The target is an HTH marR-type domain-containing protein from Actinomycetes.

Target sequence: MENGAREQAPPDLGMLVGQLMFSVQQELFETLARQGHPHVRPRHGTVLAYLAPEGVRATELSRRSGQHKQIIGNIVDELVELGYVRREPDPRDRRAKLIVPTEHGIDEIAKAHAILAAIERRHRRALGEDAYAAFKNAFQEVTRLQRAWRRSTGEASPPAAASEDVPPETAASATG

Starting minibinder sequence: SEKEKLLEKIEKEMYETMDEYMAILNGEVDASGLYSNKELDKMEDDLQERFSDLQSLYDKVAQ

The predicted pose of the binder on its target:
Amino acid sequence: MENGAREQAPPDLGMLVGQLMFSVQQELFETLARQGHPHVRPRHGTVLAYLAPEGVRATELSRRSGQHKQIIGNIVDELVELGYVRREPDPRDRRAKLIVPTEHGIDEIAKAHAILAAIERRHRRALGEDAYAAFKNAFQEVTRLQRAWRRSTGEASPPAAASEDVPPETAASATG
Amino acid sequence: SEKEKLLEKIEKEMYETMDEYMAILNGEVDASGLYSNKELDKMEDDLQERFSDLQSLYDKVAQ
């Protein structure tokens, strides 16, 4: 059967994000392993990326990462065992704990930042300054808009008590 | 066409791989209590490899 050249269907947004994420993360963590951090895994980055040298409360890590406190606690426990962080009482509120990076954690965080910066510089050089800046600005804005949409839709939805109004008739009015 | 159906199946598997990977990154798999840290490490590695293999297969079929 003769096929006319079918125009390549471009990957959708979700696929592009996934392809970039997997490729960048693979380079980051392989490089970190060579730089003295072979036991840091991609899941640990969801805590390590949001730490500050003076420490961060688990509730703040949960807010910054968008993950539940229980999940943050599990990752922190693993990082404590690996020697990357420790828990300390918050001197300003003794009922709270701070998650504080160790020297090993500070080293990992600094190296991760440098590796990510080098990855960015490589692509900026390849695309040129203006094209890369436009790409990054647009990507940041799309990310912001998508997150805002999800937050507003989730806040507008009924909470855990599911709405009993199954909308059996809404399809009839969807088309104008 | 059968080529389009195969590409759709590969793309669906790539999305499923991404979902499984994100569940590990978000700590959801660890919260289940079913897996050791070494098993989580292997699952991360296996899912990264699976995604790469699926992407290569997609590219080959799409030619």

All structures described here, and all gains, losses and neutral effects, are computed rather than measured.

Design 1 makes the edit A31L in the starting binder, our initial baseline. A31, in binder helix 2, only grazes target N74. True or false: A31L is predicted to boost affinity?

Result: False; predicted affinity stays about level, and A31 is kept. The leucine reaches target Q70 and I71, but to no evident benefit.

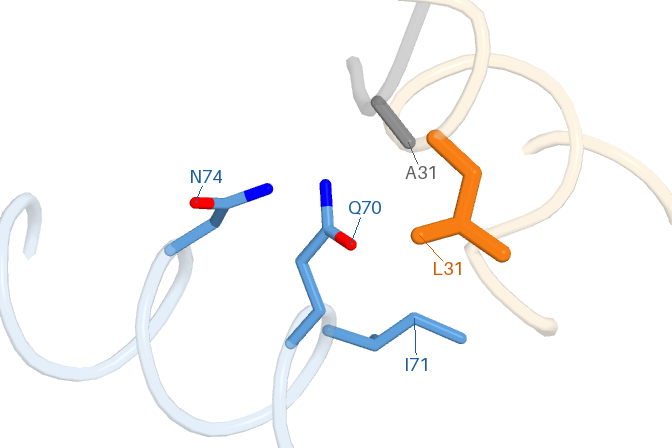
A31L beside target Q70, I71 and N74, with the old side chain gray, the new one orange and target residues blue. The close-ups each come from a single predicted structure, whose polar contacts are dashed; the description keeps to bonds found in a majority of the models.

Design 2 is D45Y. In binder helix 3, D45 forms a salt bridge with target R41. Could you say whether this edit is favourable for binding?

Result: No, it is predicted to be unfavourable, so D45 stays. The variant cannot be placed reliably on the target, but losing the negative charge that pairs with the arginine is a likely cause.

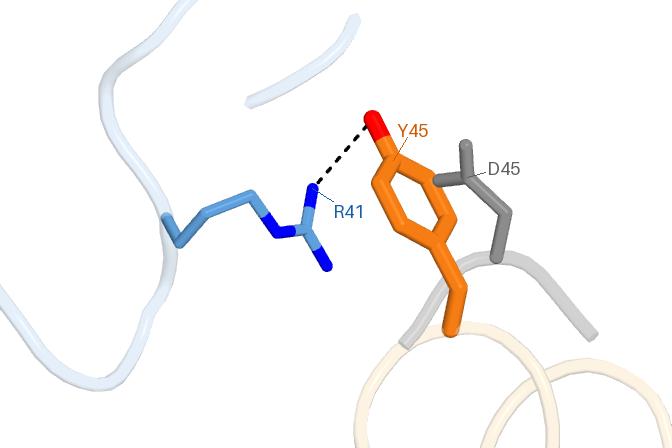
D45Y beside target R41.

Design 3 is F51M. The ring of F51, in binder helix 3, rests against target G18, Q19 and F22. Should we expect the edit to leave binding intact, or change it?

Result: Expect it to stay essentially intact; the baseline keeps F51. Methionine touches only target F22, suggesting that a flexible hydrophobic side chain can stand in for the ring.

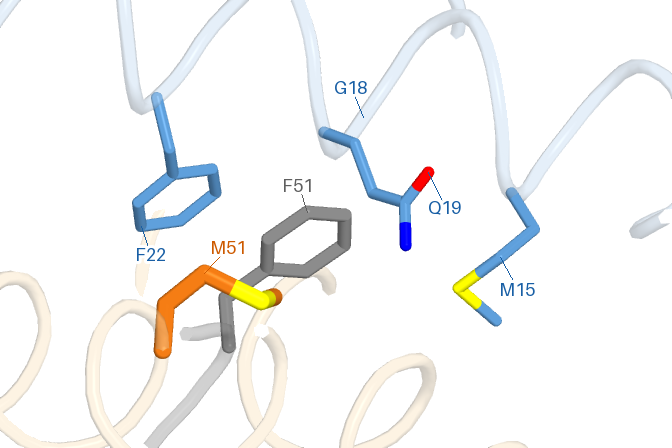
F51M with target M15, G18, Q19 and F22.

Design 4 is Y15M. In binder helix 1, Y15 lies against target G14 and M15 and hydrogen-bonds to target D12 and the M15 backbone. Does the variant gain or lose affinity compared with the baseline?

Result: It loses predicted affinity and is set aside. Its position on the target is uncertain, but methionine lacks the hydroxyl and flat ring that probably let tyrosine combine hydrogen bonding with close packing.

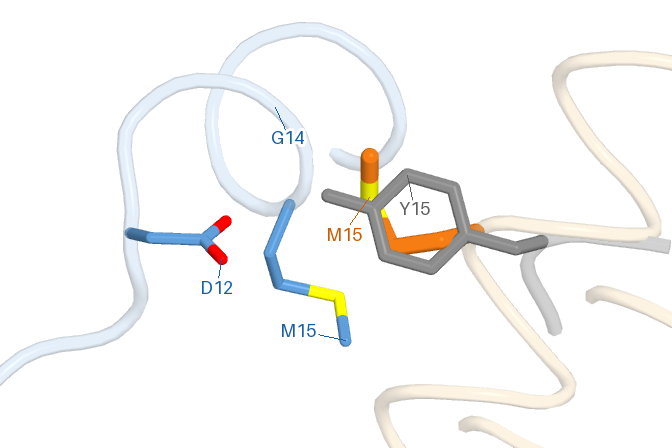
Y15M with target D12, G14 and M15.

Design 5 is E44F. In binder helix 3, E44 makes salt bridges with target R41 and R43. Should this variant be considered a downgrade from the baseline?

Result: Yes, a predicted downgrade, and E44 remains. No dependable bound arrangement emerges. An uncharged ring presumably cannot replace a carboxylate next to these positive side chains.

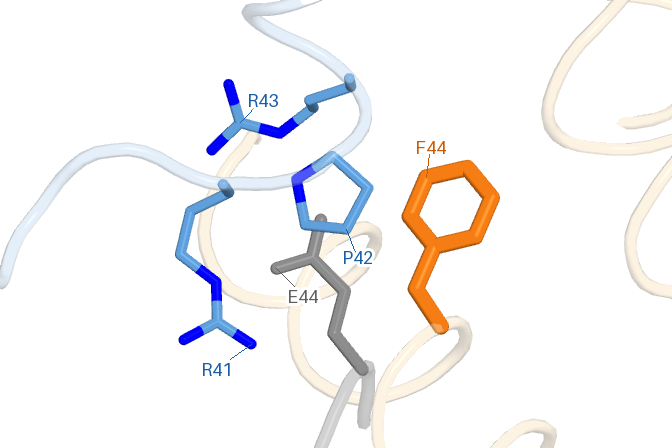
E44F with target R41, P42 and R43.

Design 6 is A31P, at the binder alanine that just brushes target N74. True or false: proline here would raise the computed affinity?

Result: False; computed affinity goes down, and alanine stays. The model shows backbone hydrogen bonds from the proline to target Q70 and N74, and a new hydrogen bond from binder N37 to target E78. These gains do not explain the loss; proline's rigid ring may strain helix 2.

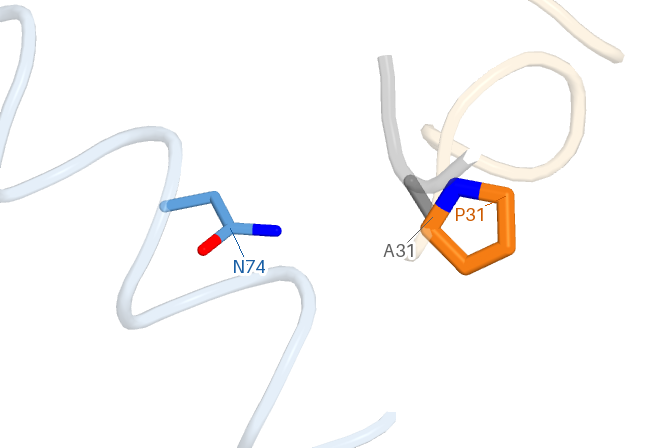
A31P beside target N74.

Design 7 is E11L. In binder helix 1, E11 touches target M15 and sits near target D12, which is also negative. Would you call this edit favourable for binding?

Result: It is predicted to be neutral, and is not adopted. Leucine keeps the contact with target M15 and removes the like-charge pairing, so that repulsion probably costs little.

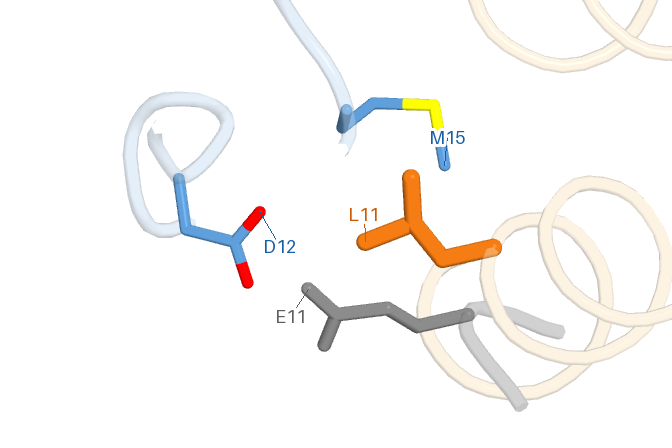
E11L with target D12 and M15.

Design 8 is D30L. In binder helix 2, D30 makes only glancing contact with target N74. Should we expect binding to change or hold steady?

Result: Expect a change for the better; D30L enters the baseline. Leucine settles against target N74 and I75. The likely benefit is that a nonpolar side chain can cover the isoleucine, whereas aspartate prefers to stay in water.

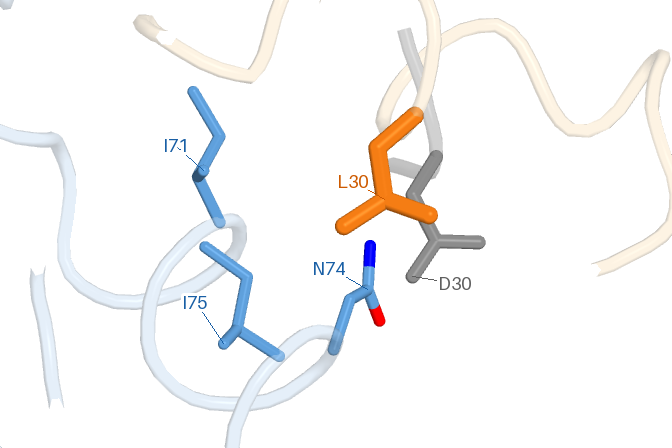
D30L with target I71, N74 and I75.

Design 9 is N37S. In the baseline, N37 of binder helix 3 leans on target E78 and hydrogen-bonds to it, while its backbone bonds to target R43. Is affinity gained or lost with serine?

Result: Predicted affinity is gained, and the baseline becomes D30L/N37S. Serine keeps those hydrogen bonds with less bulk. Elsewhere, binder M18 gains contact with target F22, and binder D41 no longer sits close to the like-charged target E78. These shifts may outweigh the lost contacts of binder K3 with target E7 and of the binder L25 backbone with target Q67.

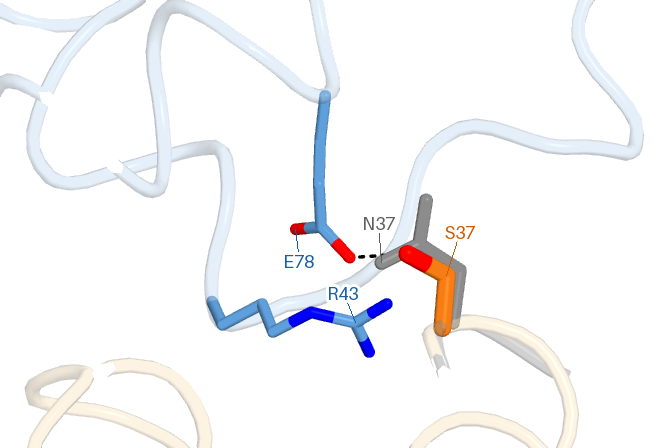
N37S with target R43 and E78.

Design 10 is Y15Q. Binder Y15 still hydrogen-bonds to target D12 and the M15 backbone while covering target G14 and M15. Does the variant count as a downgrade?

Result: Yes, it is computed to be a downgrade, so tyrosine stays. Glutamine scarcely reaches target M15. With methionine also falling short, the site seems to need tyrosine's shape and hydroxyl more than polarity or hydrophobicity alone.

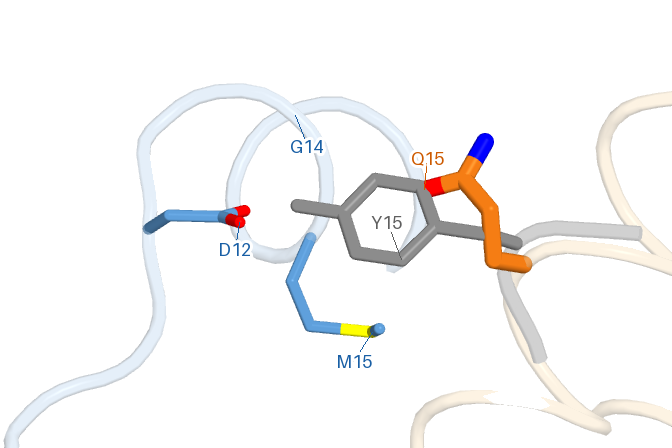
Y15Q with target D12, G14 and M15.

Design 11 is A62L. A62, at the end of binder helix 3, has no lasting contact with the target. True or false: A62L would increase predicted affinity?

Result: False; predicted affinity is about the same, and A62 is retained. Leucine finds no stable partner either, which probably explains the lack of effect.

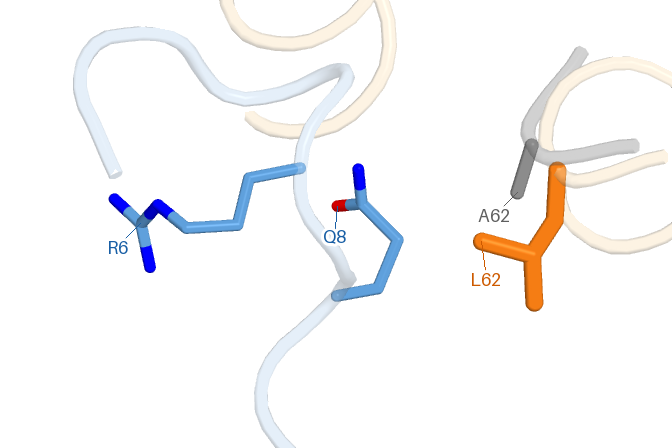
A62L with target R6 and Q8.

Design 12 is E44R, replacing the binder glutamate that pairs with target R41 and R43. Could you say whether this favours binding?

Result: No, it is predicted to be strongly unfavourable, and E44 is kept. The bound structure is uncertain, but reversing the charge probably turns attraction into repulsion. Together with E44F, this points to a need for an acidic side chain.

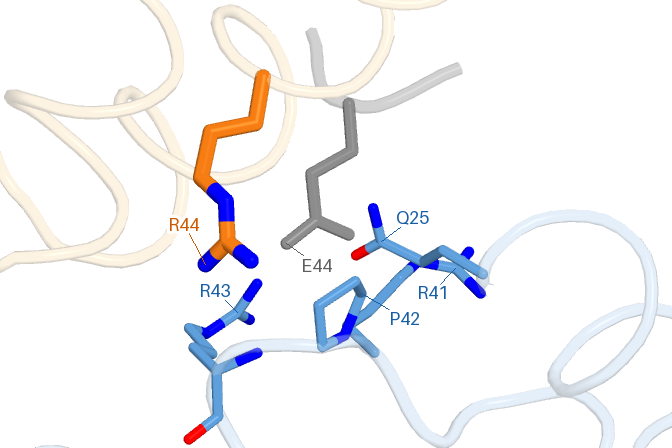
E44R with target Q25, R41, P42 and R43.

Design 13 is Q63R. Q63, the binder's C-terminal residue, lies beyond helix 3 and makes no consistent target contact. Should we expect the edit to alter binding?

Result: No, modelled binding is left much as it was, and so is the baseline's lead, with Q63 retained. Arginine also fails to engage the target, so its charge probably matters little here.

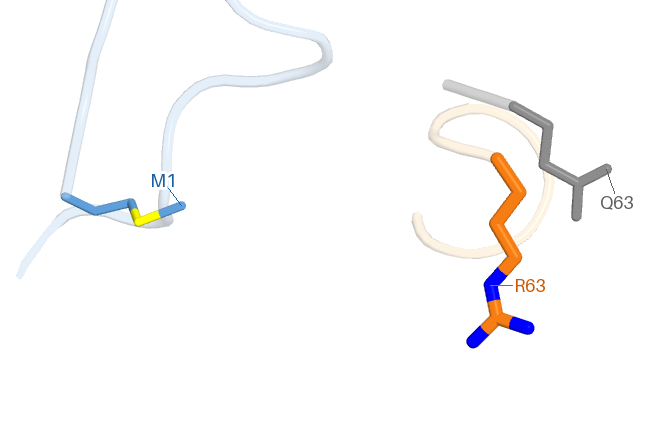
Q63R with target M1.

Design 14 is A31T. In the current baseline, binder A31 sits against target I71. Does threonine gain or lose affinity?

Result: Neither; predicted affinity is roughly conserved, and A31 stays. Threonine instead touches target Q70 and hydrogen-bonds to target N74, apparently an even trade for the small hydrophobic contact.

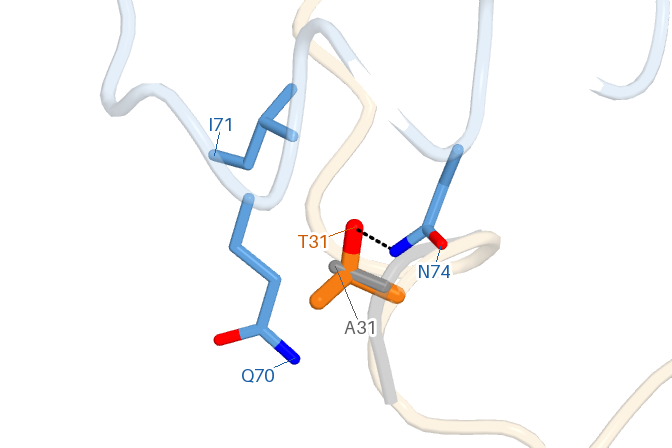
A31T with target Q70, I71 and N74.

Design 15 is L40V. In binder helix 3, L40 lies against target R43. Should we regard this variant as a downgrade?

Result: No, a predicted upgrade, and the baseline becomes D30L/N37S/L40V. Valine still touches target R43, and binder E44 now also meets target P42. The shorter side chain may let this part of the helix fit more snugly.

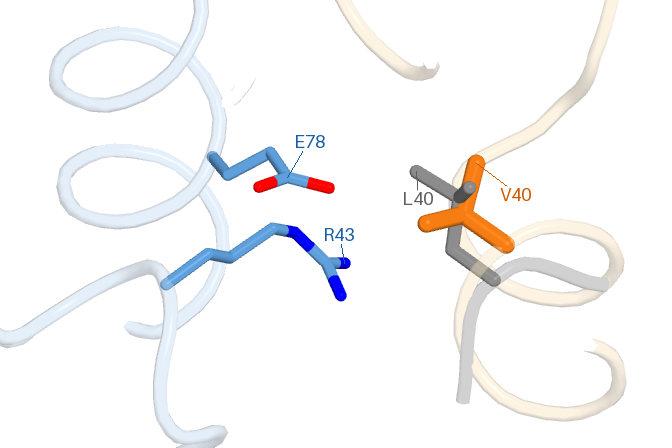
L40V with target R43 and E78.

Design 16 is D41W. In binder helix 3, D41 forms salt bridges with target R41 and R43; it also rests on the former and hydrogen-bonds to it through the binder backbone. True or false: D41W would strengthen modelled binding?

Result: False; modelled affinity falls sharply, and D41 stays. Tryptophan lies against target R43 and E78, without the salt bridges, and the interface shifts. Binder L30 trades target I75 for I71, while binder M22 and L25 lose target M21 and P42, respectively. New hydrogen bonds join the binder L25 backbone to target Q67 and binder E44 to the target R43 backbone. Lost charge pairing and added bulk probably both contribute to the fall.

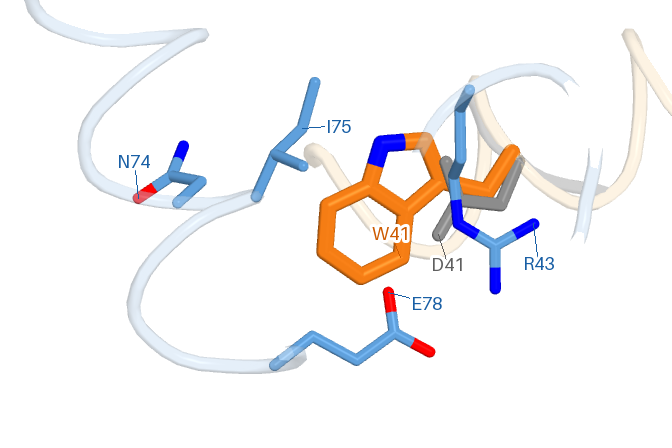
D41W, with the old binder laid onto the new pose, beside target R43, N74, I75 and E78.

Design 17 is E8A. E8, in binder helix 1, has no regular partner on the target. Is this a favourable edit for binding?

Result: The prediction is neutral, neither helpful nor harmful, and E8 remains. Alanine likewise makes no persistent contact, consistent with a position outside the interface.

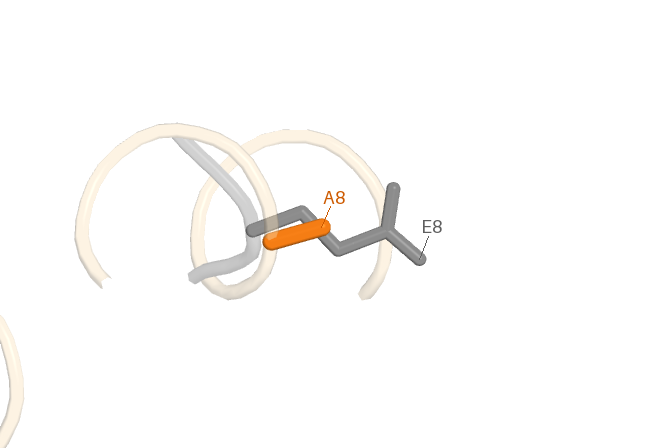
E8A, with no target residue near enough to be drawn.

Design 18 is Q63A, at the terminal binder glutamine that has no settled target contact. Should we expect binding to stay intact, or change?

Result: Expect it to stay about the same, so Q63 is kept. Alanine, like arginine, finds no steady partner, suggesting that this terminus contributes little.

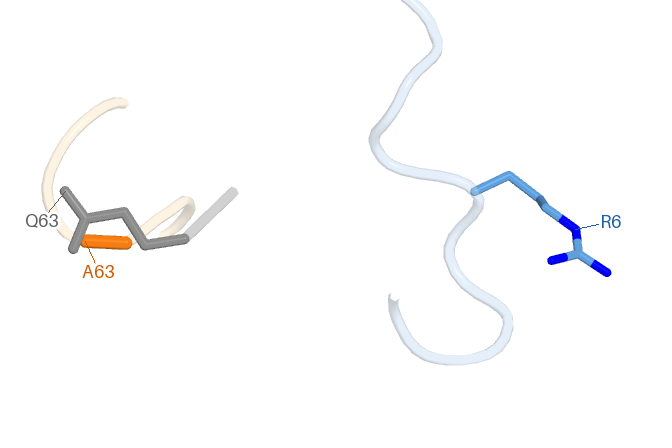
Q63A with target R6.

The best design overall is D30L/N37S/L40V. It has a confidently modelled interface and is predicted to bind far better than the starting binder.

Final sequence: SEKEKLLEKIEKEMYETMDEYMAILNGEVLASGLYSSKEVDKMEDDLQERFSDLQSLYDKVAQ

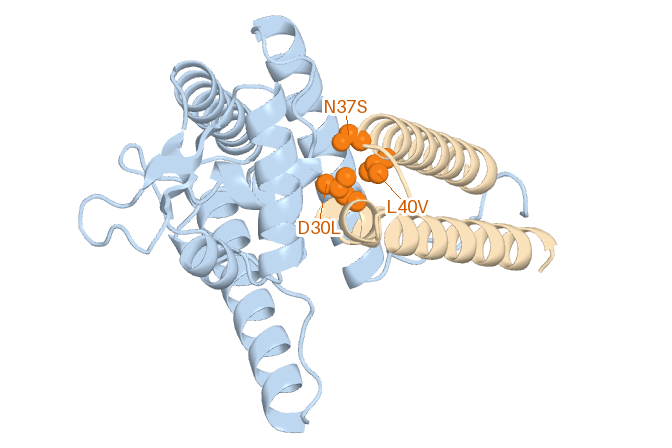
The final complex, with the target pale blue, the binder pale orange and the side chains of D30L/N37S/L40V as orange spheres.

For this target, the predictions favour acidic side chains at binder positions 41, 44 and 45, facing the basic patch of target R41 and R43. They also favour tyrosine at binder position 15, against target D12, G14 and M15. Binder M18, Y21 and F51 cover the surface around target F22; of these only F51 is tested, and methionine serves about as well.

The predicted gains come from leucine at binder position 30, against target N74 and I75; a small hydrogen-bonding serine at 37, beside target E78; and a compact valine at 40, against target R43. The edits tried at binder positions 8, 11, 62 and 63 make little difference, as do leucine and threonine at 31. The predictions argue against proline at 31, methionine or glutamine at 15, and aromatic replacements in the acidic cluster, with the heaviest penalties for tryptophan at 41 and charge reversal at 44.